An arginine stood out at this site: a long, positively charged side chain on a helix, with oily leucines and a valine for neighbours. It belonged to our target, a DUF6455 family protein from Paracoccaceae.

Here was the target's sequence: MIGLTRLDRHATLVGRMAETTGIDMADALVTGRLSGPSLRGAVLRCCGCDKAEACQGWLDAQERGRQERQAGAAPATAPDYCRNRDLMARLRP

And here was the starting binder, a nanobody: QVQLVESGGGLVQAGGSLRLSCAASGFTFIINSMYWYRQAPGKEREWVAAIYILFDITEYADSVKGRFTISRDNAKNTVYLQMNSLKPEDTAVYYCYVPLYGDYWGQGTQVTVSA

Predicted complex (target, then binder):
């Protein structure tokens, strides 16, 4: 795919951040720990972030490290600049 | 692993209808956008429709507006493409696509519309 809209870019970053920080968003939605409105808010907060490129680079690095198979390692914690860091922390099992 | 599996293609006469399905797994379905693309023989792959599942926003290529409808079933992690008033120029392999963690494509499903 070429060219993502701003909403799509930031929805992707939220999903990548959740995975990287150990959140199963599908489970959180099904069990009610995360509501649709809260998830929409997370994407909109991410759209307002001016650090998207730093975030993407950080996520790329985290995903490369995960591919090197550190089994049993604790999930990463969201960077301090992430506007969804508190949400990710709250959703961690 | 991310998997996208299309189904519902087939042979249909012009003016007919088909409903394509794209079953998704291995990622957070509701947060992602999902797309339908198609590729006719000898042509480049072209965008057909998109759904921003979380926001319930849909968009369509001009060539299919009013004839095609994209929708979803979140309980089944499935996106649908309802194709009505089909024309021979709609003949193509139809692919679903998700940009999450790279460019993930389904295997495609053949749609053939005879005159």
């Amino acid at each position: 795919m070429i060219g993502l809209t701003r909403l799509d870019r930031h929805a992707t970053l939220v999903g990548r951040m959740a995975e990287t920080t150990g959140i199963d968003m599908a489970d959180a939605l099904v069990t009610g720990r995360l509501s649709g409105p809260s998830l929409r808010g997370a994407v909109l907060r991410c759209c307002g972030c001016d650090k998207a490129e730093a975030c993407q680079g950080w996520l790329d690095a985290q995903e490369r490290g995960r591919q090197e198979r550190q089994a049993g390692a604790a999930p990463a914690t969201a960077p301090d600049y992430c506007r969804n860091r508190d949400l990710m922390a709250r959703l961690r099992p | 692993q991310v998997q996208l599996v299309e189904s519902g293609g087939g042979l249909v006469q012009a003016g007919g209808s088909l409903r394509l399905s794209c079953a998704a797994s291995g990622f957070t379905f509701i947060i992602n956008s999902m797309y339908w693309y198609r590729q006719a023989p000898g042509k480049e792959r072209e965008w057909v429709a998109a759904i921003y599942i979380l926001f319930d926003i849909t968009e369509y290529a001009d060539s299919v507006k009013g004839r095609f409808t994209i929708s979803r079933d979140n309980a089944k992690n499935t996106v649908y493409l309802q194709m009505n008033s089909l024309k021979p120029e709609d003949t193509a392999v139809y692919y679903c696509y998700v940009p999450l963690y790279g460019d993930y494509w389904g295997q495609g499903t053949q749609v053939t519309v005879s005159a």

Every structure and every change in binding came from a computer's prediction of the interface, and none was measured. Residues were numbered sequentially along each chain, without an antibody scheme. Each round mutated the best design so far and was compared with it. At the outset, the binder had no reliable placement on the target.

## Round 1: positions 35 and 55

When we put lysine in place of both Tyr35 in CDR1 and Phe55 in CDR2, predicted affinity fell. Neither version docked convincingly, so no contacts could explain the drop. We kept the starting design.

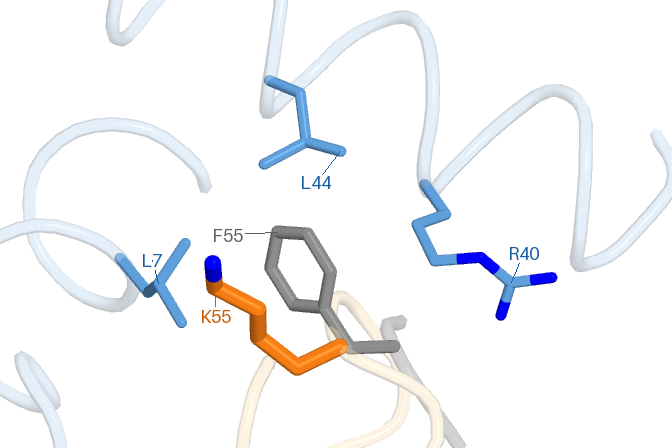
Lysine in place of Phe55 near target Leu7, Arg40 and Leu44, with the old side chain gray, the new one orange and the target's residues blue. Throughout, dashed lines are the polar contacts of just the one model drawn; a bond that most other predictions lack is treated as absent in the text.

## Round 2: positions 31 and 32

Predicted affinity with threonine in place of both Ile31 and Asn32, in CDR1, stood below that of the starting design. Again there was no trustworthy complex to interpret, and the start remained our best.

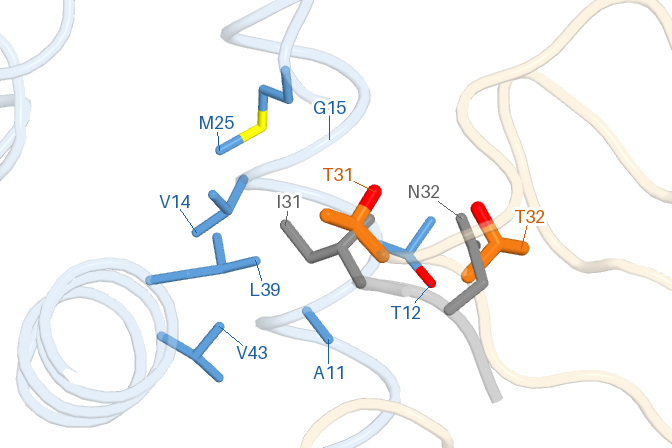
Threonines in place of Ile31 and Asn32, with target Ala11, Met25 and Leu39.

## Round 3: positions 52 and 101

With methionine in place of Tyr52 in CDR2 and arginine in place of Tyr101 in CDR3, the nanobody was predicted to bind more tightly. Now a definite arrangement emerged. Met52 rested against the target's Leu7 and Asp8. Arg101 formed salt bridges with target Glu19 and Glu63, plausibly offsetting the like charges of target Arg16 and Arg66 nearby. Either mutation could have driven the gain, and both went forward.

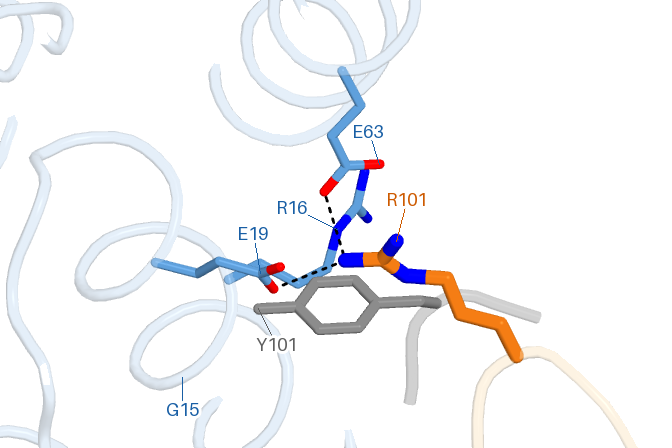
Arginine in place of Tyr101, with target Arg16, Glu19 and Glu63.

## Round 4: positions 54 and 101

The model suggested that arginine in place of Leu54 and glycine in place of Arg101 greatly loosened binding. Leu54, in CDR2, had nestled against target Leu39, Arg40 and Val43, with a backbone hydrogen bond to Arg40. The variant, which had no clear placement, probably suffered from bringing positive charge to that arginine, from losing the salt bridges at 101, or both. We discarded it.

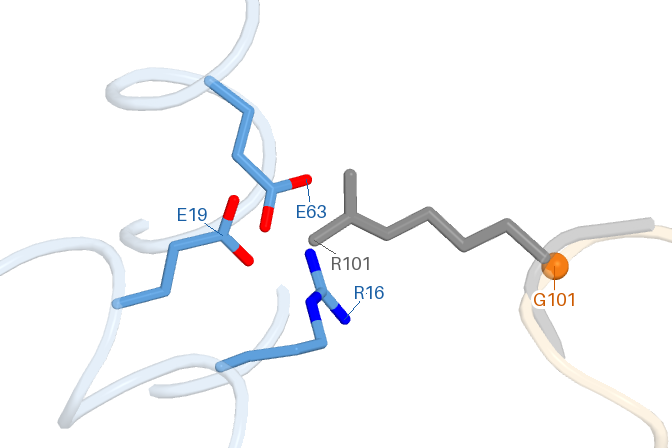
Glycine in place of Arg101, with target Arg16, Glu19 and Glu63.

## Round 5: positions 31 and 35

Leucine in place of Ile31 and lysine in place of Tyr35 appeared to improve predicted binding. Ile31 had touched target Ala11 and Leu39; leucine, branching farther from the backbone, met Met25 and Leu39 instead. Meanwhile, the binder's Thr28 lost its hold on Met25. Tyr35 had only grazed target Asp8, and lysine found no lasting partner. The contacts left the gain largely unexplained, but we kept both.

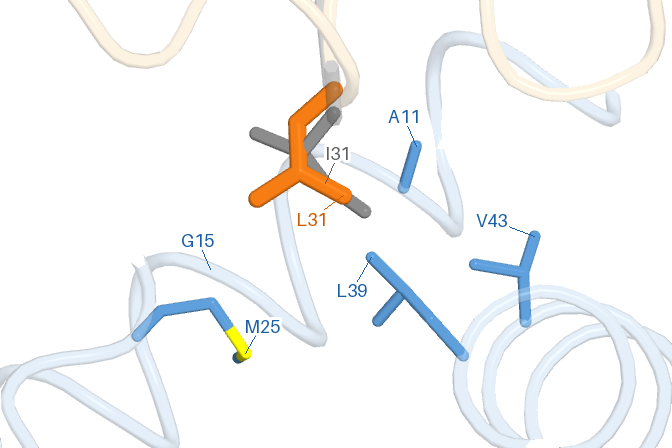
Leucine in place of Ile31, with target Ala11, Met25 and Leu39.

## Round 6: positions 55 and 57

As for methionine in place of Phe55 and glycine in place of Ile57, the binder ended up with far worse predicted binding. Phe55 had lain against target Leu7, Arg40, Val43 and Leu44, and Ile57 against target Leu4. Swapping a flat ring for a flexible chain while removing another side chain probably cost too much hydrophobic contact. The docking became unreliable, and neither was kept.

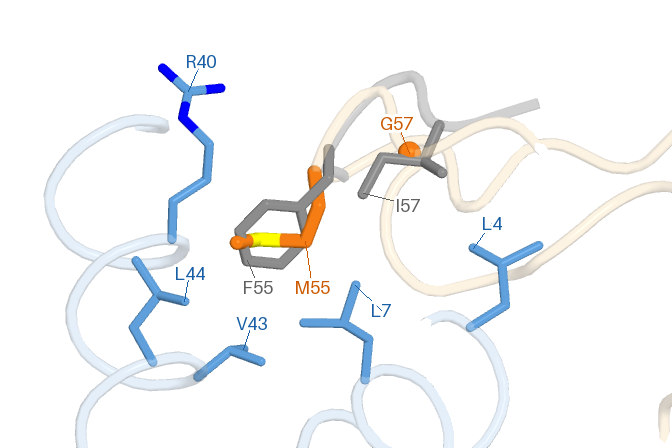
Methionine in place of Phe55 and glycine in place of Ile57, with target Leu4, Leu7, Val43 and Leu44.

## Round 7: positions 30, 54 and 55

When we put leucine in place of Ile30, tyrosine in place of Leu54 and glutamine in place of Phe55, predicted affinity fell sharply. Ile30 had only brushed target Leu29 and Leu39. The likelier trouble lay at 54 and 55, where a bulkier ring and a polar amide replaced the residues covering target Val43. No credible complex remained, and we moved on without them.

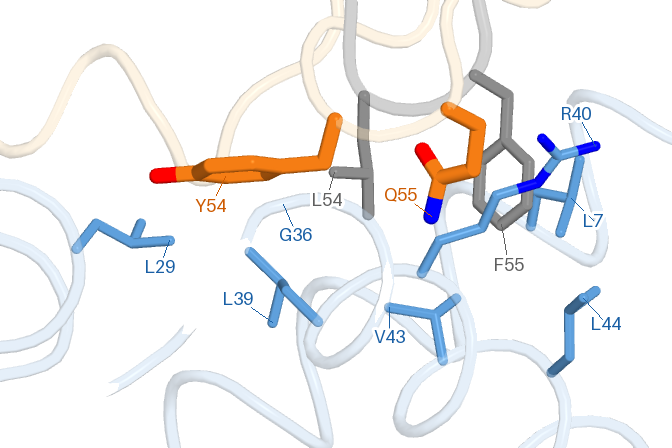
Tyrosine in place of Leu54 and glutamine in place of Phe55, with target Leu39, Arg40, Val43 and Leu44.

## Round 8: positions 31, 50 and 55

Predicted affinity with glycine in place of Leu31, serine in place of Ala50 and tyrosine in place of Phe55 stood far below that of the best design so far. Ala50 had scarcely reached target Leu4. But glycine removed the side chain touching target Met25 and Leu39, and tyrosine brought a hydroxyl to a mostly oily patch. Either might explain the loss of a dependable placement. All were dropped.

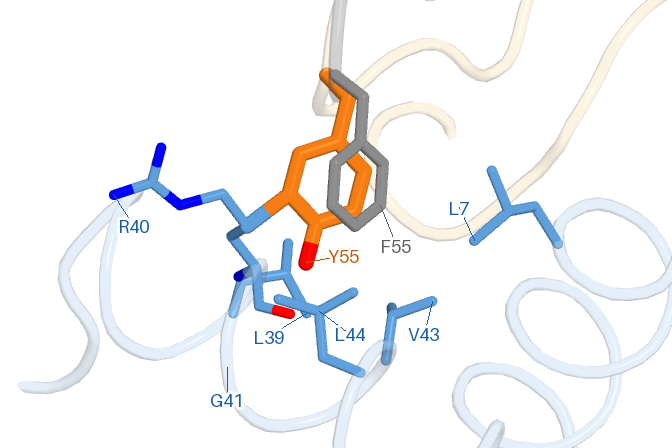
Tyrosine in place of Phe55, with target Leu7, Arg40, Val43 and Leu44.

## Round 9: positions 33 and 52

With valine in place of Ser33 and arginine in place of Met52, the nanobody was predicted to bind more tightly. Ser33 had hydrogen-bonded to target Asp8, which valine merely skimmed. Methionine had lain on target Leu4 and Leu7; arginine leaned on Leu4 and Asp8 and made a salt bridge with that aspartate. Giving the acid a charged partner may have helped, though the binder's Thr28 also regained target Met25. Both mutations went forward.

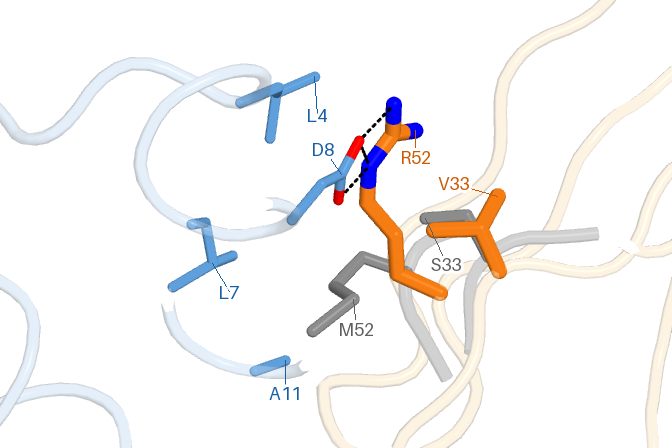
Arginine in place of Met52 and valine in place of Ser33, with target Leu4, Leu7 and Asp8.

## Round 10: positions 52 and 55

The model suggested that tyrosine in place of Arg52 and methionine in place of Phe55 greatly loosened binding. Together they removed the charge paired with target Asp8 and the ring against target Leu7 and Leu44. With no reliable complex, we could not divide the blame, and kept neither.

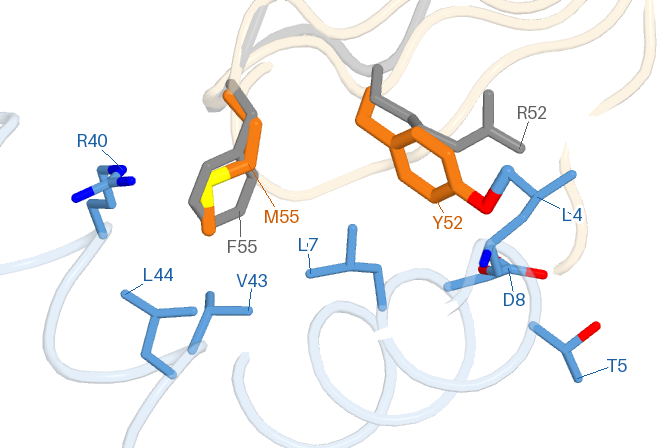
Tyrosine in place of Arg52 and methionine in place of Phe55, with target Leu7, Asp8 and Leu44.

## Round 11: positions 28, 56 and 57

Leucine in place of Thr28, glycine in place of Asp56 and aspartate in place of Ile57 appeared to improve predicted binding. In CDR1, Leu28 reached target Ala26 as well as Met25, as might suit a longer hydrophobic side chain. Position 56 had no steady contact before or after, while 57 gave up target Leu4 for a faint touch on Ile2.

Other contacts shifted too. The binder's Ile30 settled on target Leu39, and its Val33 on target Ile2 and Gly3. Arg52 stopped packing against target Leu4 and Asp8 but kept its salt bridge. We carried all three mutations forward, unable to credit any one.

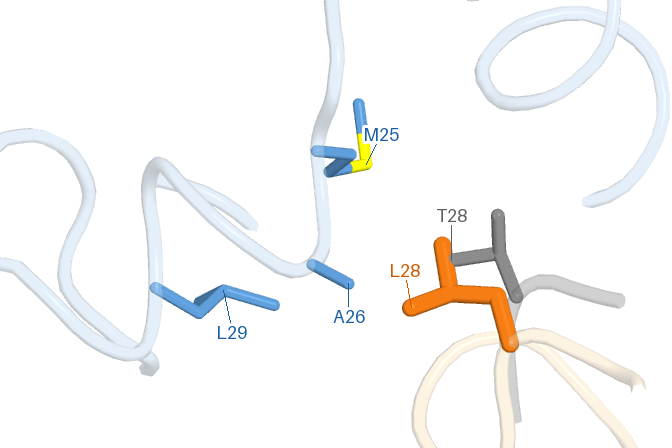
Leucine in place of Thr28, with target Met25, Ala26 and Leu29.

## Round 12: positions 54 and 59

As for valine in place of Leu54 and arginine in place of Glu59, the binder ended up with far worse predicted binding. Glu59, in CDR2, had lain against target Met1 and Ile2 and hydrogen-bonded to the backbone of Ile2. Arginine may have broken that bond, and valine may have fitted poorly against target Leu39 and Val43. The placement grew uncertain, and we rejected the pair.

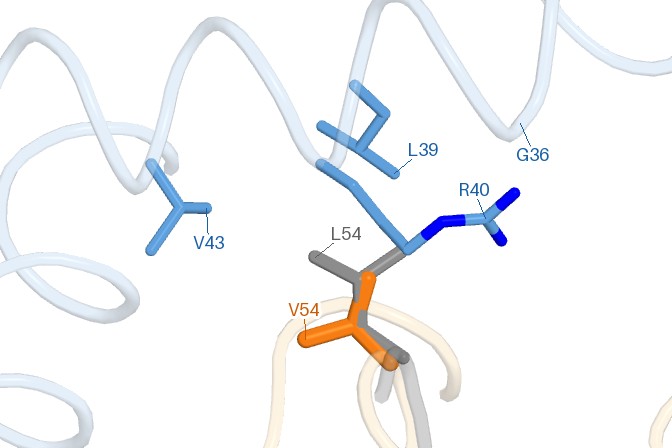
Valine in place of Leu54, with target Leu39, Arg40 and Val43.

## Round 13: positions 52 and 57

When we put tyrosine in place of Arg52 and serine in place of Asp57, predicted affinity fell steeply. By now Arg52 touched target Ile2 and Leu7, hydrogen-bonded to Thr5 and paired with Asp8. Since Asp57 hardly met the target, losing the arginine was the likelier reason the binder no longer docked convincingly. Neither mutation stayed.

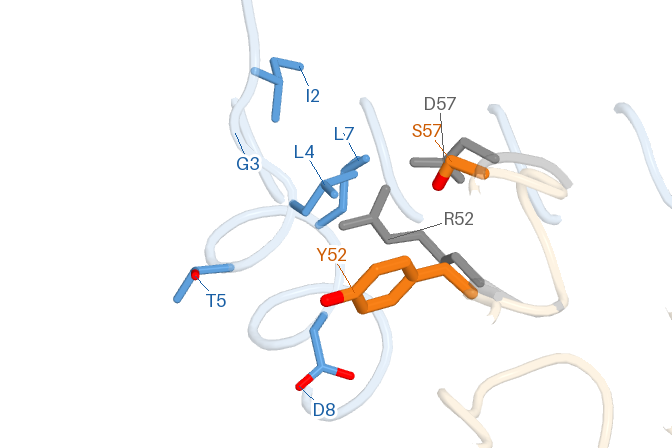
Tyrosine in place of Arg52 and serine in place of Asp57, with target Ile2, Thr5, Leu7 and Asp8.

## Round 14: positions 54 and 55

Predicted affinity with aspartate in place of Leu54 and tryptophan in place of Phe55 stood far below that of the best design so far. You might expect aspartate to welcome target Arg40, but Leu54 had also covered target Leu39 and Val43, poor company for a charge. Tryptophan may have been too large as well. No clear complex formed, and both were discarded.

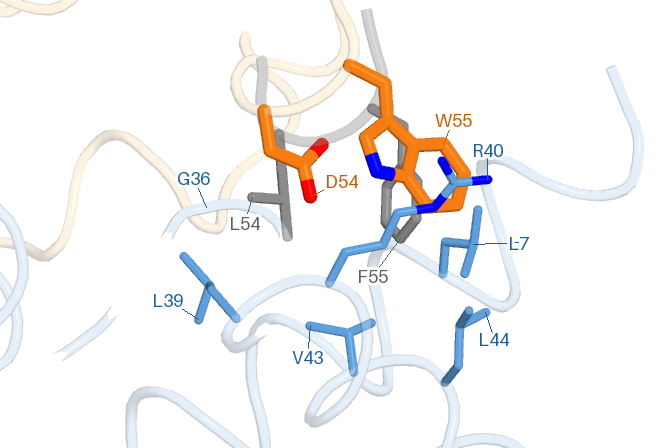
Aspartate in place of Leu54 and tryptophan in place of Phe55, with target Leu7, Leu39, Arg40 and Val43.

## Round 15: positions 28 and 57

With isoleucine in place of both Leu28 and Asp57, the nanobody was predicted to bind more loosely. Ile28 kept target Met25 but lost Ala26. Ile57 returned to target Leu4, and the binder's Val33 and Arg52 regained packing on target Asp8, with Arg52 also on Leu4. However, Val33 left target Ile2 and Gly3, and the binder's Lys35 lost a hydrogen bond it had acquired to the backbone of Ile2. That grip on the target's N-terminus may have been worth more. We kept the previous design.

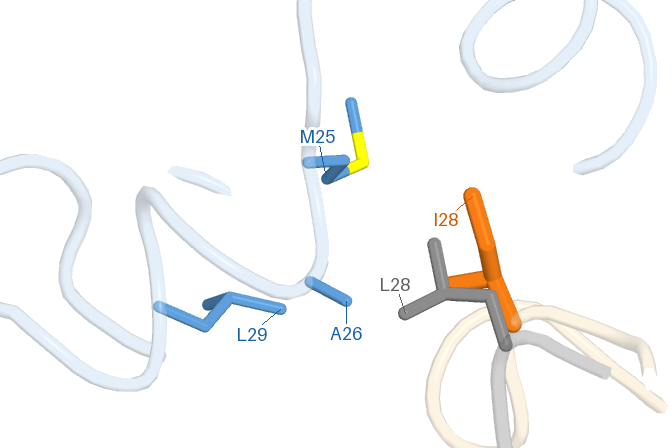
Isoleucine in place of Leu28, with target Met25, Ala26 and Leu29.

## Round 16: positions 28, 31 and 33

The model suggested that proline in place of Leu28, isoleucine in place of Leu31 and threonine in place of Val33 greatly loosened binding. Pro28 lost target Ala26 and barely reached Met25. Thr33 traded target Ile2 and Gly3 for a glancing contact with Asp8, and the binder's Ile30 came off target Leu39. Ile31 added target Ala11 to Met25 and Leu39, apparently too little compensation. None was kept.

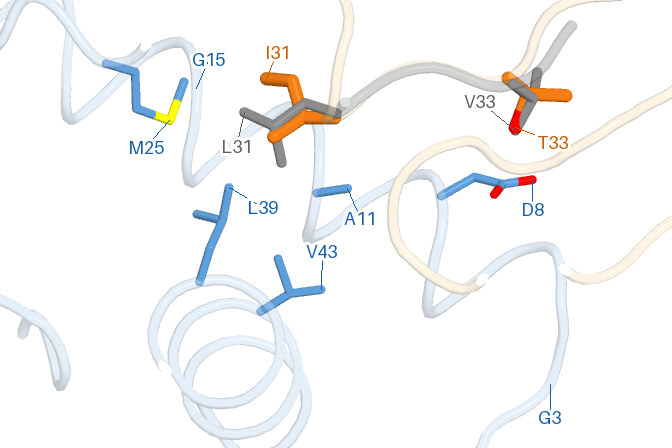
Isoleucine in place of Leu31 and threonine in place of Val33, with target Gly3, Asp8, Ala11, Met25 and Leu39.

## Round 17: positions 54 and 55

Isoleucine in place of Leu54 and glycine in place of Phe55 appeared to impair predicted binding severely. Isoleucine changed the shape facing target Leu39 and Val43, while glycine left no side chain for target Leu7 and Leu44. That lost packing probably explained why no reliable placement survived. We dropped both.

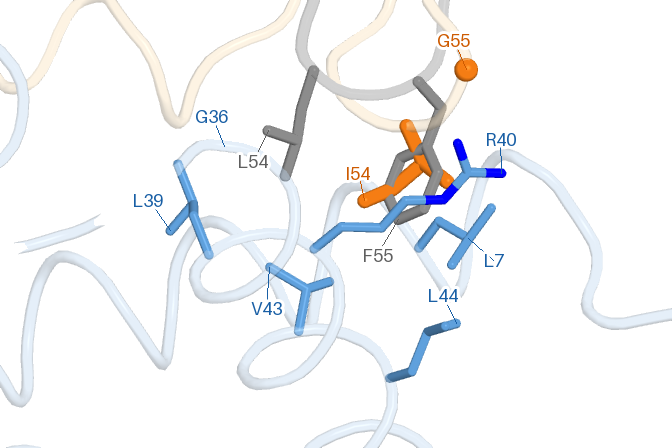
Isoleucine in place of Leu54 and glycine in place of Phe55, with target Leu7, Leu39, Val43 and Leu44.

## Round 18: positions 52, 54 and 55

As for phenylalanine in place of both Arg52 and Leu54, with tyrosine in place of Phe55, the binder ended up with far worse predicted binding. These rings removed the salt bridge to target Asp8 and may have crowded the surface around target Arg40 and Val43. The variant had no convincing placement and was set aside.

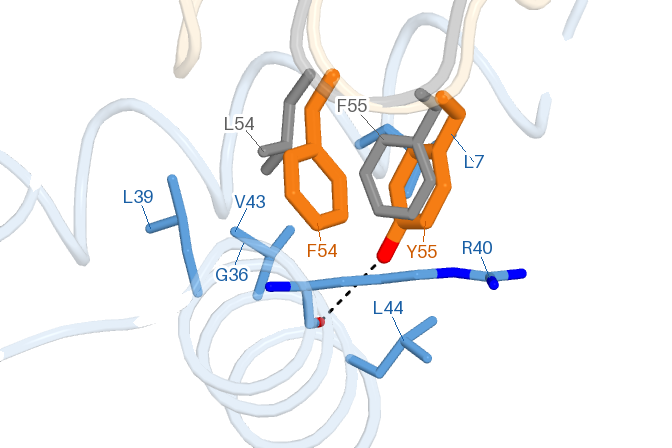
Phenylalanine in place of Leu54 and tyrosine in place of Phe55, with target Leu7, Leu39, Arg40 and Val43.

## The design and its site

The overall best came from round 11, with a confidently modelled interface and far better predicted binding than the start. It carried Leu28, Leu31, Val33, Lys35, Arg52, Gly56, Asp57 and Arg101.

Its sequence was: QVQLVESGGGLVQAGGSLRLSCAASGFLFILNVMKWYRQAPGKEREWVAAIRILFGDTEYADSVKGRFTISRDNAKNTVYLQMNSLKPEDTAVYYCYVPLRGDYWGQGTQVTVSA

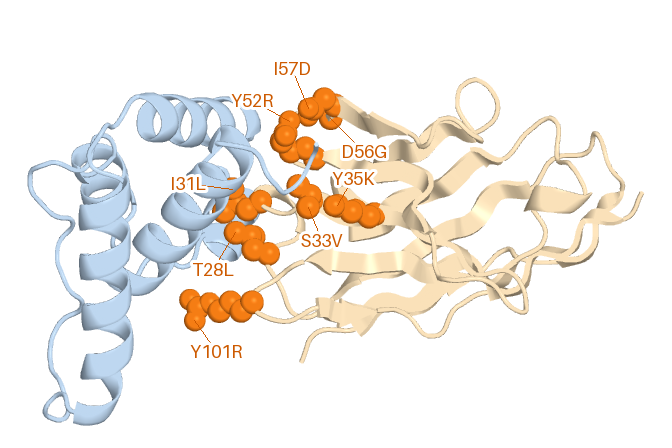
The whole final complex, with the target pale blue, the binder pale orange and the side chains that differ from the start as orange spheres.

So what did this target want? The predictions favored leucine at binder position 54 and phenylalanine at 55, covering the patch of target Leu7, Leu39, Arg40, Val43 and Leu44. Beside them, they favored aliphatic side chains in CDR1: Leu28 on target Met25 and Ala26, with Ile30 and Leu31 on target Leu39.

They also favored specific polar partners: the binder's Arg52 for target Asp8 and Thr5, and its Arg101 for target Glu63, despite target Arg16 nearby. The target's N-terminal Ile2 was held by packing from the binder's Val33 and Ala50, and by hydrogen bonds from its Lys35 and Glu59.

The changes to avoid were aromatic rings at 52, a stripped-down or polar CDR1 surface, and replacements at 54 or 55, where even close chemical relatives appeared only in designs predicted to bind worse. Because mutations always came in groups, these preferences were inferred from combinations, and whether the nanobody really binds remained untested.